User: The target is a DUF2693 domain-containing protein from Bacteroidales, possibly just one domain of it: MTENYLVRILTDELTSFTDLPFWQIQTKVCDAVHRAMRQTDGLDEFINALQNRIVRFSYKKTDGSVREAIGTMKPSVLSTLSAKMQSGQKRRSTGCIVYFDLEREDWRCFRPENFLSIL

The starting design is a 65-residue minibinder: METEEERRKREEYIHLLVAHQLSNLKDLFREILESSGQDTEEIFERLVESSREFRLRELRKRFSQ

Here is the predicted structure of the unmutated complex.
Amino acid sequence: MTENYLVRILTDELTSFTDLPFWQIQTKVCDAVHRAMRQTDGLDEFINALQNRIVRFSYKKTDGSVREAIGTMKPSVLSTLSAKMQSGQKRRSTGCIVYFDLEREDWRCFRPENFLSIL
Amino acid sequence: METEEERRKREEYIHLLVAHQLSNLKDLFREILESSGQDTEEIFERLVESSREFRLRELRKRFSQ
Repeated sequence: MTENYLVRILTDELTSFTDLPFWQIQTKVCDAVHRAMRQTDGLDEFINALQNRIVRFSYKKTDGSVREAIGTMKPSVLSTLSAKMQSGQKRRSTGCIVYFDLEREDWRCFRPENFLSIL
Repeated sequence: METEEERRKREEYIHLLVAHQLSNLKDLFREILESSGQDTEEIFERLVESSREFRLRELRKRFSQ
């Protein structure tokens, strides 16, 4: 029900900036909102997996290539790292997913829109 | 009972989800507003902020359950 309210508000605002009929704008907005919610569901599962286990997953790097990584944010695994490795986290989680990369033995991050899948 | 650290982590997570949800909406807003030939920067920012405020409010309610 809440998704319908957002769709209506956005559609009403956008209608005056296009010659498309109202129903076409509403459909475009509805599709965009629906895709966003689907993407978030997959990210929920991934973020939860990172907190609870070691995860094999893939994402697109900034250069467009795909990285298949093994990593975690599970506290019990992180607590086994050396103090130097634990203190090496250099970026705050502002708009990025941060994880400890077990193959690189270092912290890495990527933007959520680049997440591909759990493997 | 939730600690302050748990609340901060939940807020960070909520903001991450909202930022991700907005990316598809921003693409749609650009598509429509840029085709209008008008100066639409103010309306684009307003639509983004309205969408952000709406989604933050909804996710905060969901995760407070």

Where do they meet?

Expert: The binder's two helices cover a largely hydrophobic surface that includes target Leu10, Leu14, Phe17, Val33 and Ile47, with salt bridges to target Glu13 and Lys28. All structures and effects on binding described here come from computer prediction, not from experiment. Each mutant is built on the best binder so far, called the baseline, and compared with it.

User: What happens with Asn24 to Val, Leu47 to Trp and Phe54 to Lys?

Expert: Asn24 grazes target Arg35 and Ala36, Leu47 rests on target Glu13 and Leu14, and Phe54 covers target Thr2, Tyr5 and Leu6. The mutant scores below the baseline. No reliable pose emerges, so crowding by tryptophan and loss of the phenylalanine's packing are only possible explanations.

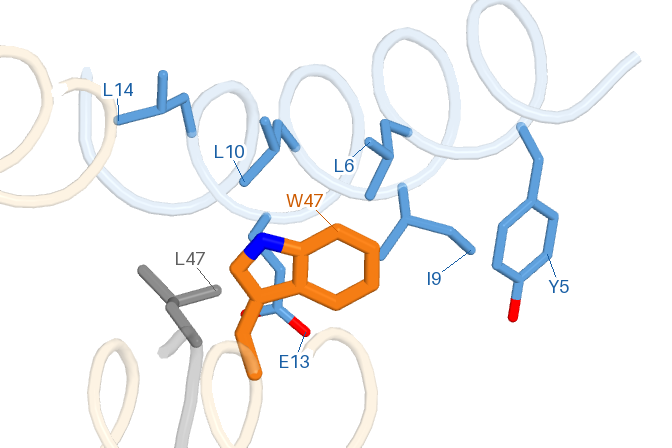
Binder Leu47 to Trp near target Leu10, Glu13 and Leu14, with the old side chain gray, the new one orange and target residues blue. Throughout, dashed lines are the polar contacts of just the one model drawn; some don't hold up in repeat predictions, and the text doesn't count them.

User: And Tyr13 to Phe, Leu28 to His and Phe54 to Glu?

Expert: Tyr13 touches target Ile47, Leu28 meets target Lys28 and Val29, and Phe54 covers the patch around target Leu6. These mutations are predicted to destabilize the complex, and the binder's placement is uncertain. Both mutants so far put a charge at position 54, which may suit that patch poorly.

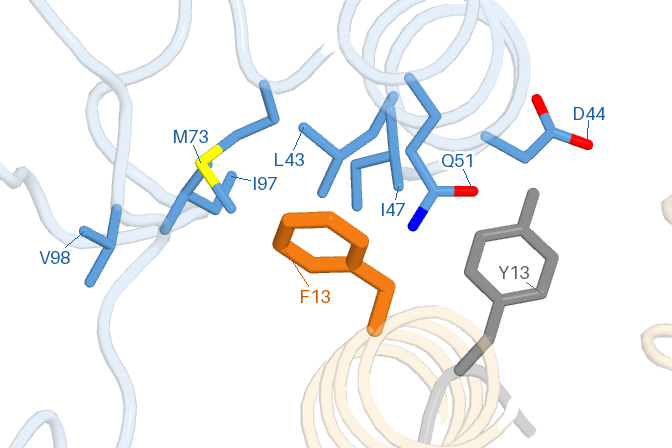
Binder Tyr13 to Phe near target Asp44 and Ile47.

User: What about Tyr13 to Lys alone?

Expert: The tyrosine leans on target Ile47. Lysine scores far above it and enters the baseline. It keeps that contact while adding a salt bridge to target Asp44 and a hydrogen bond to target Asn48. Its hydrocarbon stem and charged tip probably match this mixed surface.

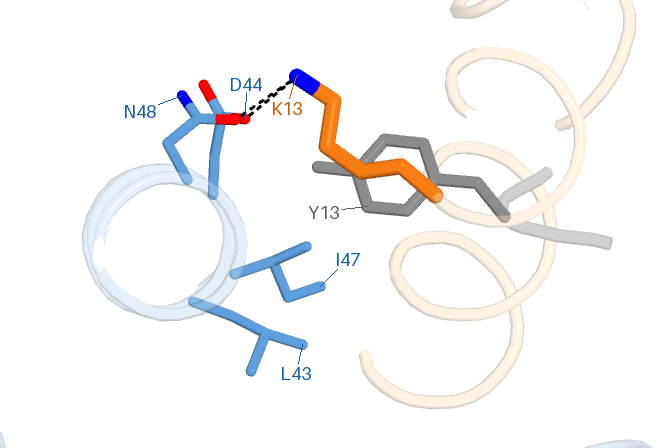
Binder Tyr13 to Lys beside target Asp44, Ile47 and Asn48.

User: How does His20 to Ala fare?

Expert: His20 lies against target Gln39, Leu43, Pro112 and Glu113. Alanine is predicted to stabilize the complex and is kept. Only the Pro112 contact remains, so contacts alone do not explain the gain; perhaps histidine is cramped here.

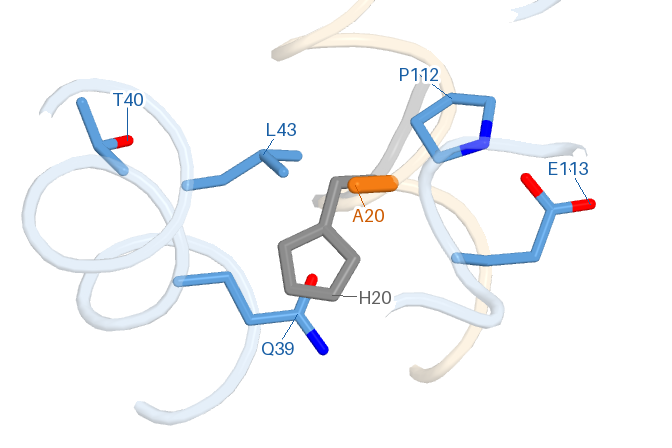
Binder His20 to Ala near target Gln39, Leu43, Pro112 and Glu113.

User: What of Leu16 to Asn, Gln21 to Ile and Glu58 to Ser?

Expert: Leu16 nestles among target Ile47, Gly95, Cys96, Ile97 and Pro112, while Gln21 and Glu58 hydrogen-bond to target Thr40 and Thr2, respectively. This combination scores below the baseline. The binder sits differently, with Asn16 on target Pro112, Ile21 on target Val33 and Ala36, and Ser58 hardly reaching target Tyr5. Losing both hydrogen bonds may contribute.

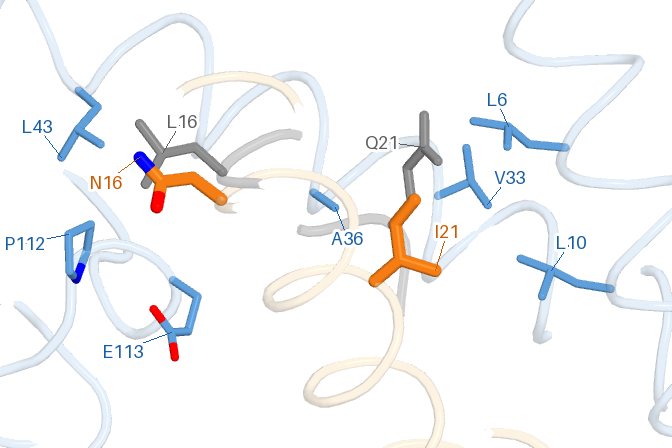
Binder Leu16 to Asn and Gln21 to Ile near target Val33, Ala36 and Pro112, with the old binder overlaid on the new pose.

User: And Leu16 to Ile, Leu28 to Ala and Leu33 to Met?

Expert: Leu16 occupies that same niche, Leu28 contacts target Lys28, Val29 and Ala32, and Leu33 meets target Leu14 and Phe17. The set is predicted to destabilize the complex greatly. Ile16 retains most of its contacts, but Ala28 and Met33 only skim the target, and binder Ser36 leaves target Phe17. Thinner hydrophobic packing is a plausible cause, though no single mutation can be blamed.

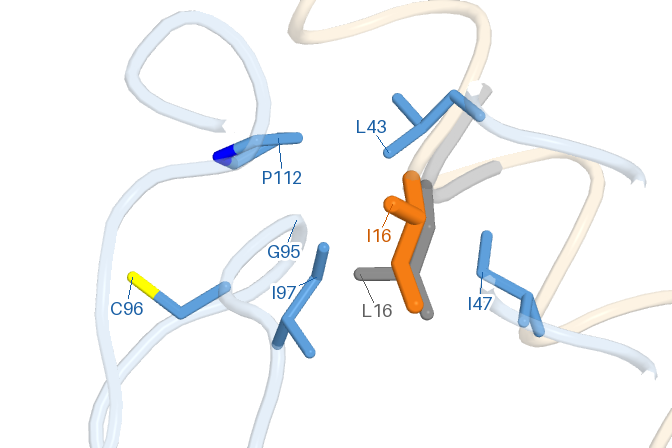
Binder Leu16 to Ile among target Ile47, Gly95, Ile97 and Pro112.

User: What do Lys13 to Tyr, Ala20 to Phe and Gln21 to Ile do?

Expert: Lys13 bonds with target Asp44 and Asn48, Ala20 touches target Pro112, and Gln21 hydrogen-bonds to target Thr40. The result scores far below the baseline, with no dependable pose. Removing those polar groups probably hurts, and a ring at position 20 may bring crowding.

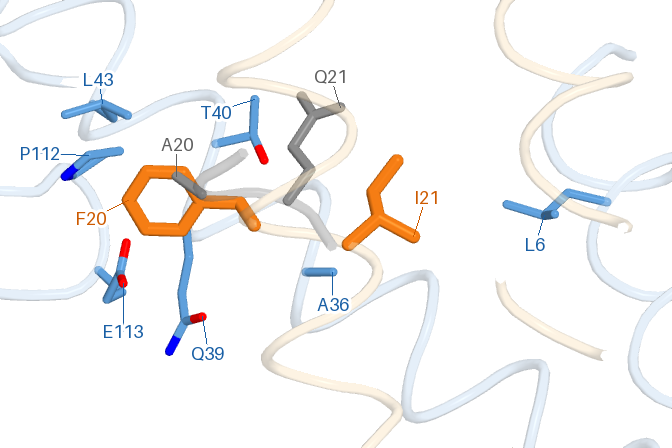
Binder Ala20 to Phe and Gln21 to Ile near target Ala36, Thr40 and Pro112.

User: How about Asn24 to His, Gln38 to Lys and Ser50 to Ile?

Expert: Asn24 only brushes the target helix around Ala36, Gln38 rests on target Phe17, and Ser50 has no consistent partner. This mutant scores above the baseline and replaces it. His24 lies against target Arg35 and Ala36 and hydrogen-bonds to Gln39. Lys38 adds a hydrogen bond to the backbone of target Ser16, and Ile50 reaches target Ile9. The larger side chains seem to close gaps, but their contributions cannot be separated.

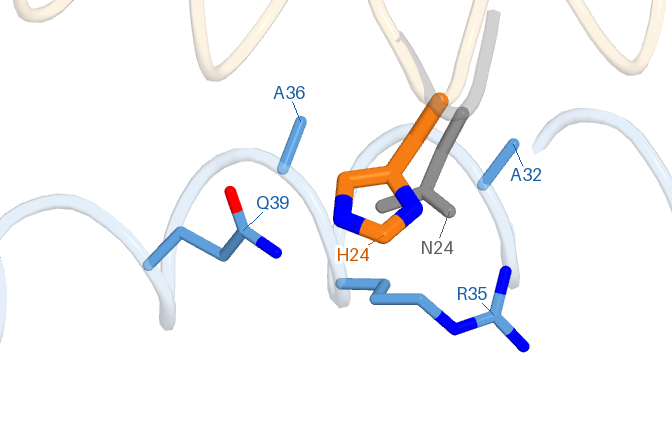
Binder Asn24 to His beside target Arg35, Ala36 and Gln39.

User: And Ile43 to Phe?

Expert: Ile43 sits against target Phe17. The swap is predicted to destabilize the complex. The ring also reaches target Glu13, but binder Lys38, Leu47 and Ile50 lose their respective contacts with target Ser16, Leu10 and Ile9. Its bulk may displace its neighbors in this setting.

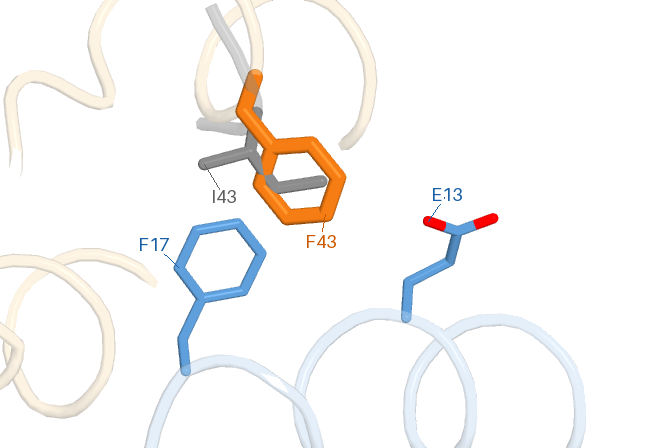
Binder Ile43 to Phe beside target Glu13 and Phe17.

User: What comes of Lys13 to Arg, Leu25 to Pro and Leu47 to Asn?

Expert: Lys13 pairs with target Asp44, Leu25 covers target Ala32 and Val33, and Leu47 meets target Leu10, Glu13 and Leu14. The mutant scores far below the baseline and cannot be placed with confidence. Arginine keeps the charge, so likelier causes are proline disrupting the first helix and asparagine removing hydrophobic packing from the second.

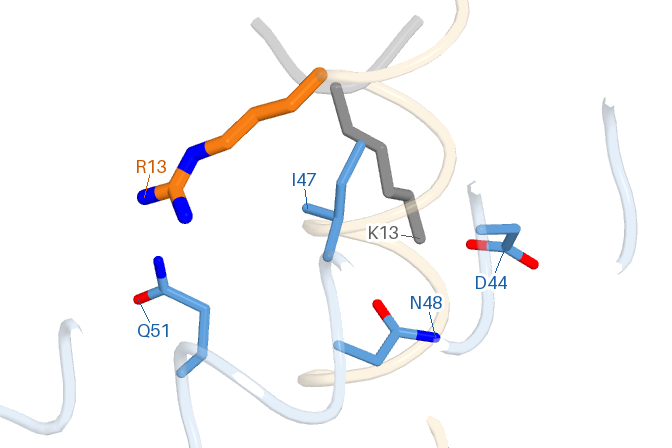
Binder Lys13 to Arg, overlaid on the earlier design's pose, near target Asp44, Ile47 and Asn48.

User: What about Leu28 to Ala, Ile43 to Phe, Arg46 to Lys and Arg55 to Phe?

Expert: Leu28 contacts target Lys28, Val29 and Ala32, Ile43 touches target Phe17, Arg46 pairs with target Glu13, and Arg55 grazes target Leu6 and Met37. Together the mutations are predicted to stabilize the complex, and all four carry forward.

Phe55 now settles against target Leu6 and Met37, Phe43 spans target Glu13, Leu14 and Phe17, Lys46 keeps the salt bridge, and Ala28 makes little contact. A ring at position 55 plausibly suits its nonpolar partners better than arginine, though its effect is not isolated. Since Phe43 alone scores below its baseline, it may either depend on the other mutations or be outweighed by them.

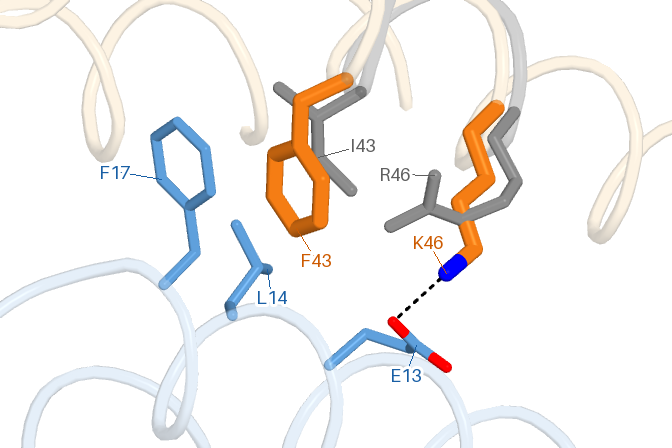
Binder Ile43 to Phe and Arg46 to Lys beside target Glu13, Leu14 and Phe17.

User: And Gln21 to Val, Leu47 to Tyr and Ile50 to Lys?

Expert: Gln21 hydrogen-bonds to target Thr40, Leu47 lies on target Leu10, Glu13 and Leu14, and Ile50 now only brushes that helix. This trio scores below the baseline. Val21 touches target Ala36, Met37 and Thr40 without the hydrogen bond, Tyr47 trades target Leu14 for a hydrogen bond to Glu13, and Lys50 scarcely engages. Binder His24 also loses its bond to target Gln39. The new contacts apparently fail to repay the losses.

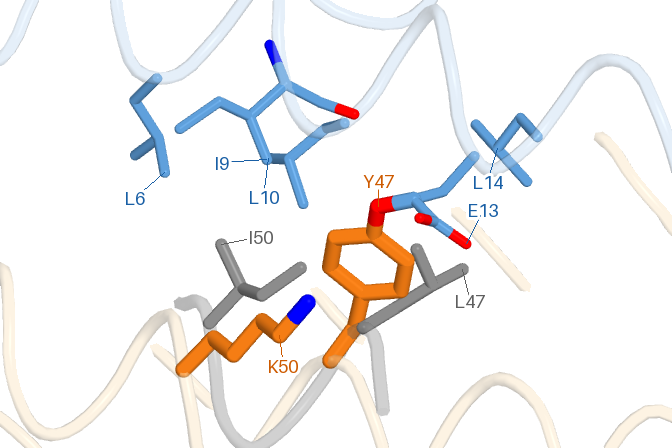
Binder Leu47 to Tyr and Ile50 to Lys near target Ile9, Leu10, Glu13 and Leu14.

User: What does Leu16 to Asn do by itself?

Expert: Leu16 touches target Ile47, Gly95, Cys96 and Ile97. The mutant scores about level with the baseline, so leucine stays. Asn16 contacts target Ile97 and Pro112. The position appears tolerant, which suggests that the earlier mutant containing Asn16 may owe its drop to its other mutations.

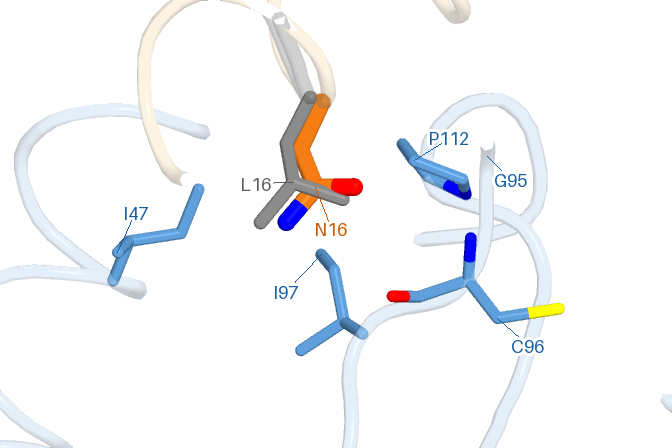
Binder Leu16 to Asn near target Ile47, Ile97 and Pro112.

User: How about Lys13 to Tyr, Lys38 to Gln, Phe43 to Ile and Ile50 to Glu?

Expert: Lys13 bonds with target Asp44 and Asn48, Lys38 and Phe43 both contact target Phe17, and Ile50 sits loosely near target Glu13. A large destabilization of the complex is predicted. Tyr13 hydrogen-bonds to target Asp44 but offers no salt bridge, Gln38 bonds to the backbone of target Ser16, and Ile43 retains only target Phe17. Glu50 brings a negative charge close to target Glu13, a repulsion that probably compounds the lost salt bridge.

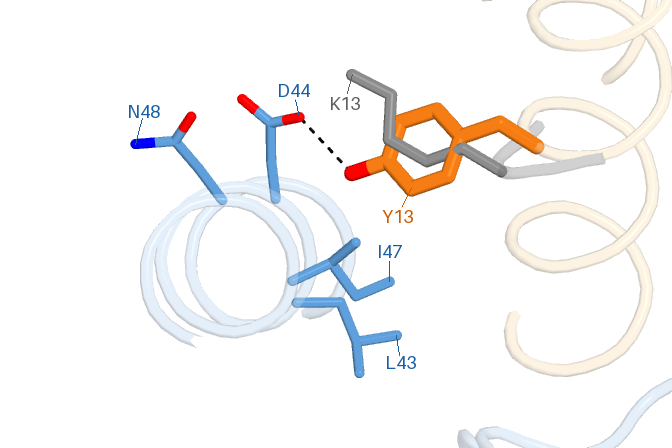
Binder Lys13 to Tyr beside target Asp44, Ile47 and Asn48.

User: And Lys9 to Tyr?

Expert: Lys9 just reaches target Gln51. Predicted stability is essentially unchanged, and the baseline stands. Tyr9 lies against target Ile47 and Gln51 and hydrogen-bonds to target Asn48 and the Ile47 backbone. The contacts do not explain why this brings no gain.

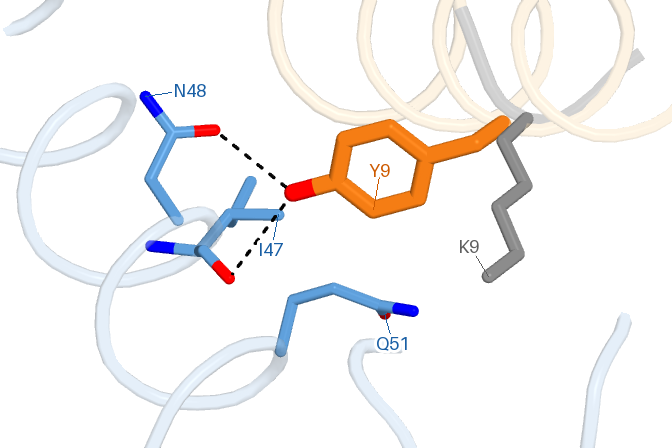
Binder Lys9 to Tyr near target Ile47, Asn48 and Gln51.

User: What happens with Leu17 to Glu?

Expert: Leu17 rests on target Leu43 and Asp44. Glutamate scores below the baseline and is not kept. It preserves both contacts and adds target Thr40, but its carboxylate lies near that of target Asp44, and the two likely repel.

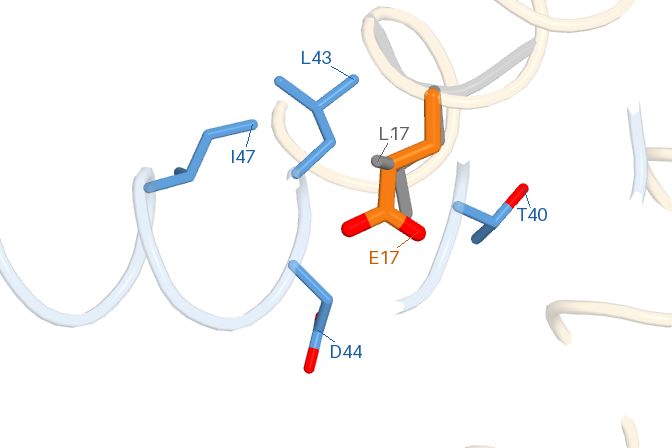
Binder Leu17 to Glu beside target Thr40, Leu43 and Asp44.

User: Which design is best overall?

Expert: It is the baseline carrying Lys13, Ala20, His24, Ala28, Lys38, Phe43, Lys46, Ile50 and Phe55, which scores far above the starting design and has a confidently predicted interface: METEEERRKREEKIHLLVAAQLSHLKDAFREILESSGKDTEEFFEKLVEISREFFLRELRKRFSQ

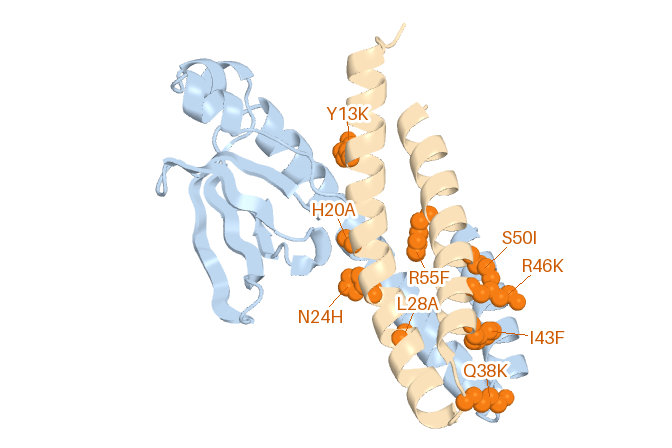
The final complex, with the target pale blue, the binder pale orange and side chains that differ from the start as orange spheres.

User: So what does this target want from a binder?

Expert: The predictions most clearly favor lysine at binder position 13, facing target Asp44 and Asn48, and a small residue at 20, against target Pro112. Single mutations support both.

They also favor broad hydrophobic coverage, although that evidence comes from modelled contacts and combined mutations. Binder Leu25 covers target Ala32 and Val33. Binder Phe29, Ile32, Leu33, Phe43 and Leu47 cover the patch formed by target Leu10, Leu14 and Phe17, while binder Phe54 and Phe55 meet target Leu6. Around this core, binder Gln21 and His24 hydrogen-bond to target Thr40 and Gln39, and binder Glu31 and Lys46 pair with target Lys28 and Glu13. Binder positions 9 and 16 look more permissive.

The predictions disfavor acidic residues near target Asp44 and probably near target Glu13. With less certainty, they also argue against proline at binder position 25, bulk at 20, a charge at 54, and replacing Gln21 or Leu47.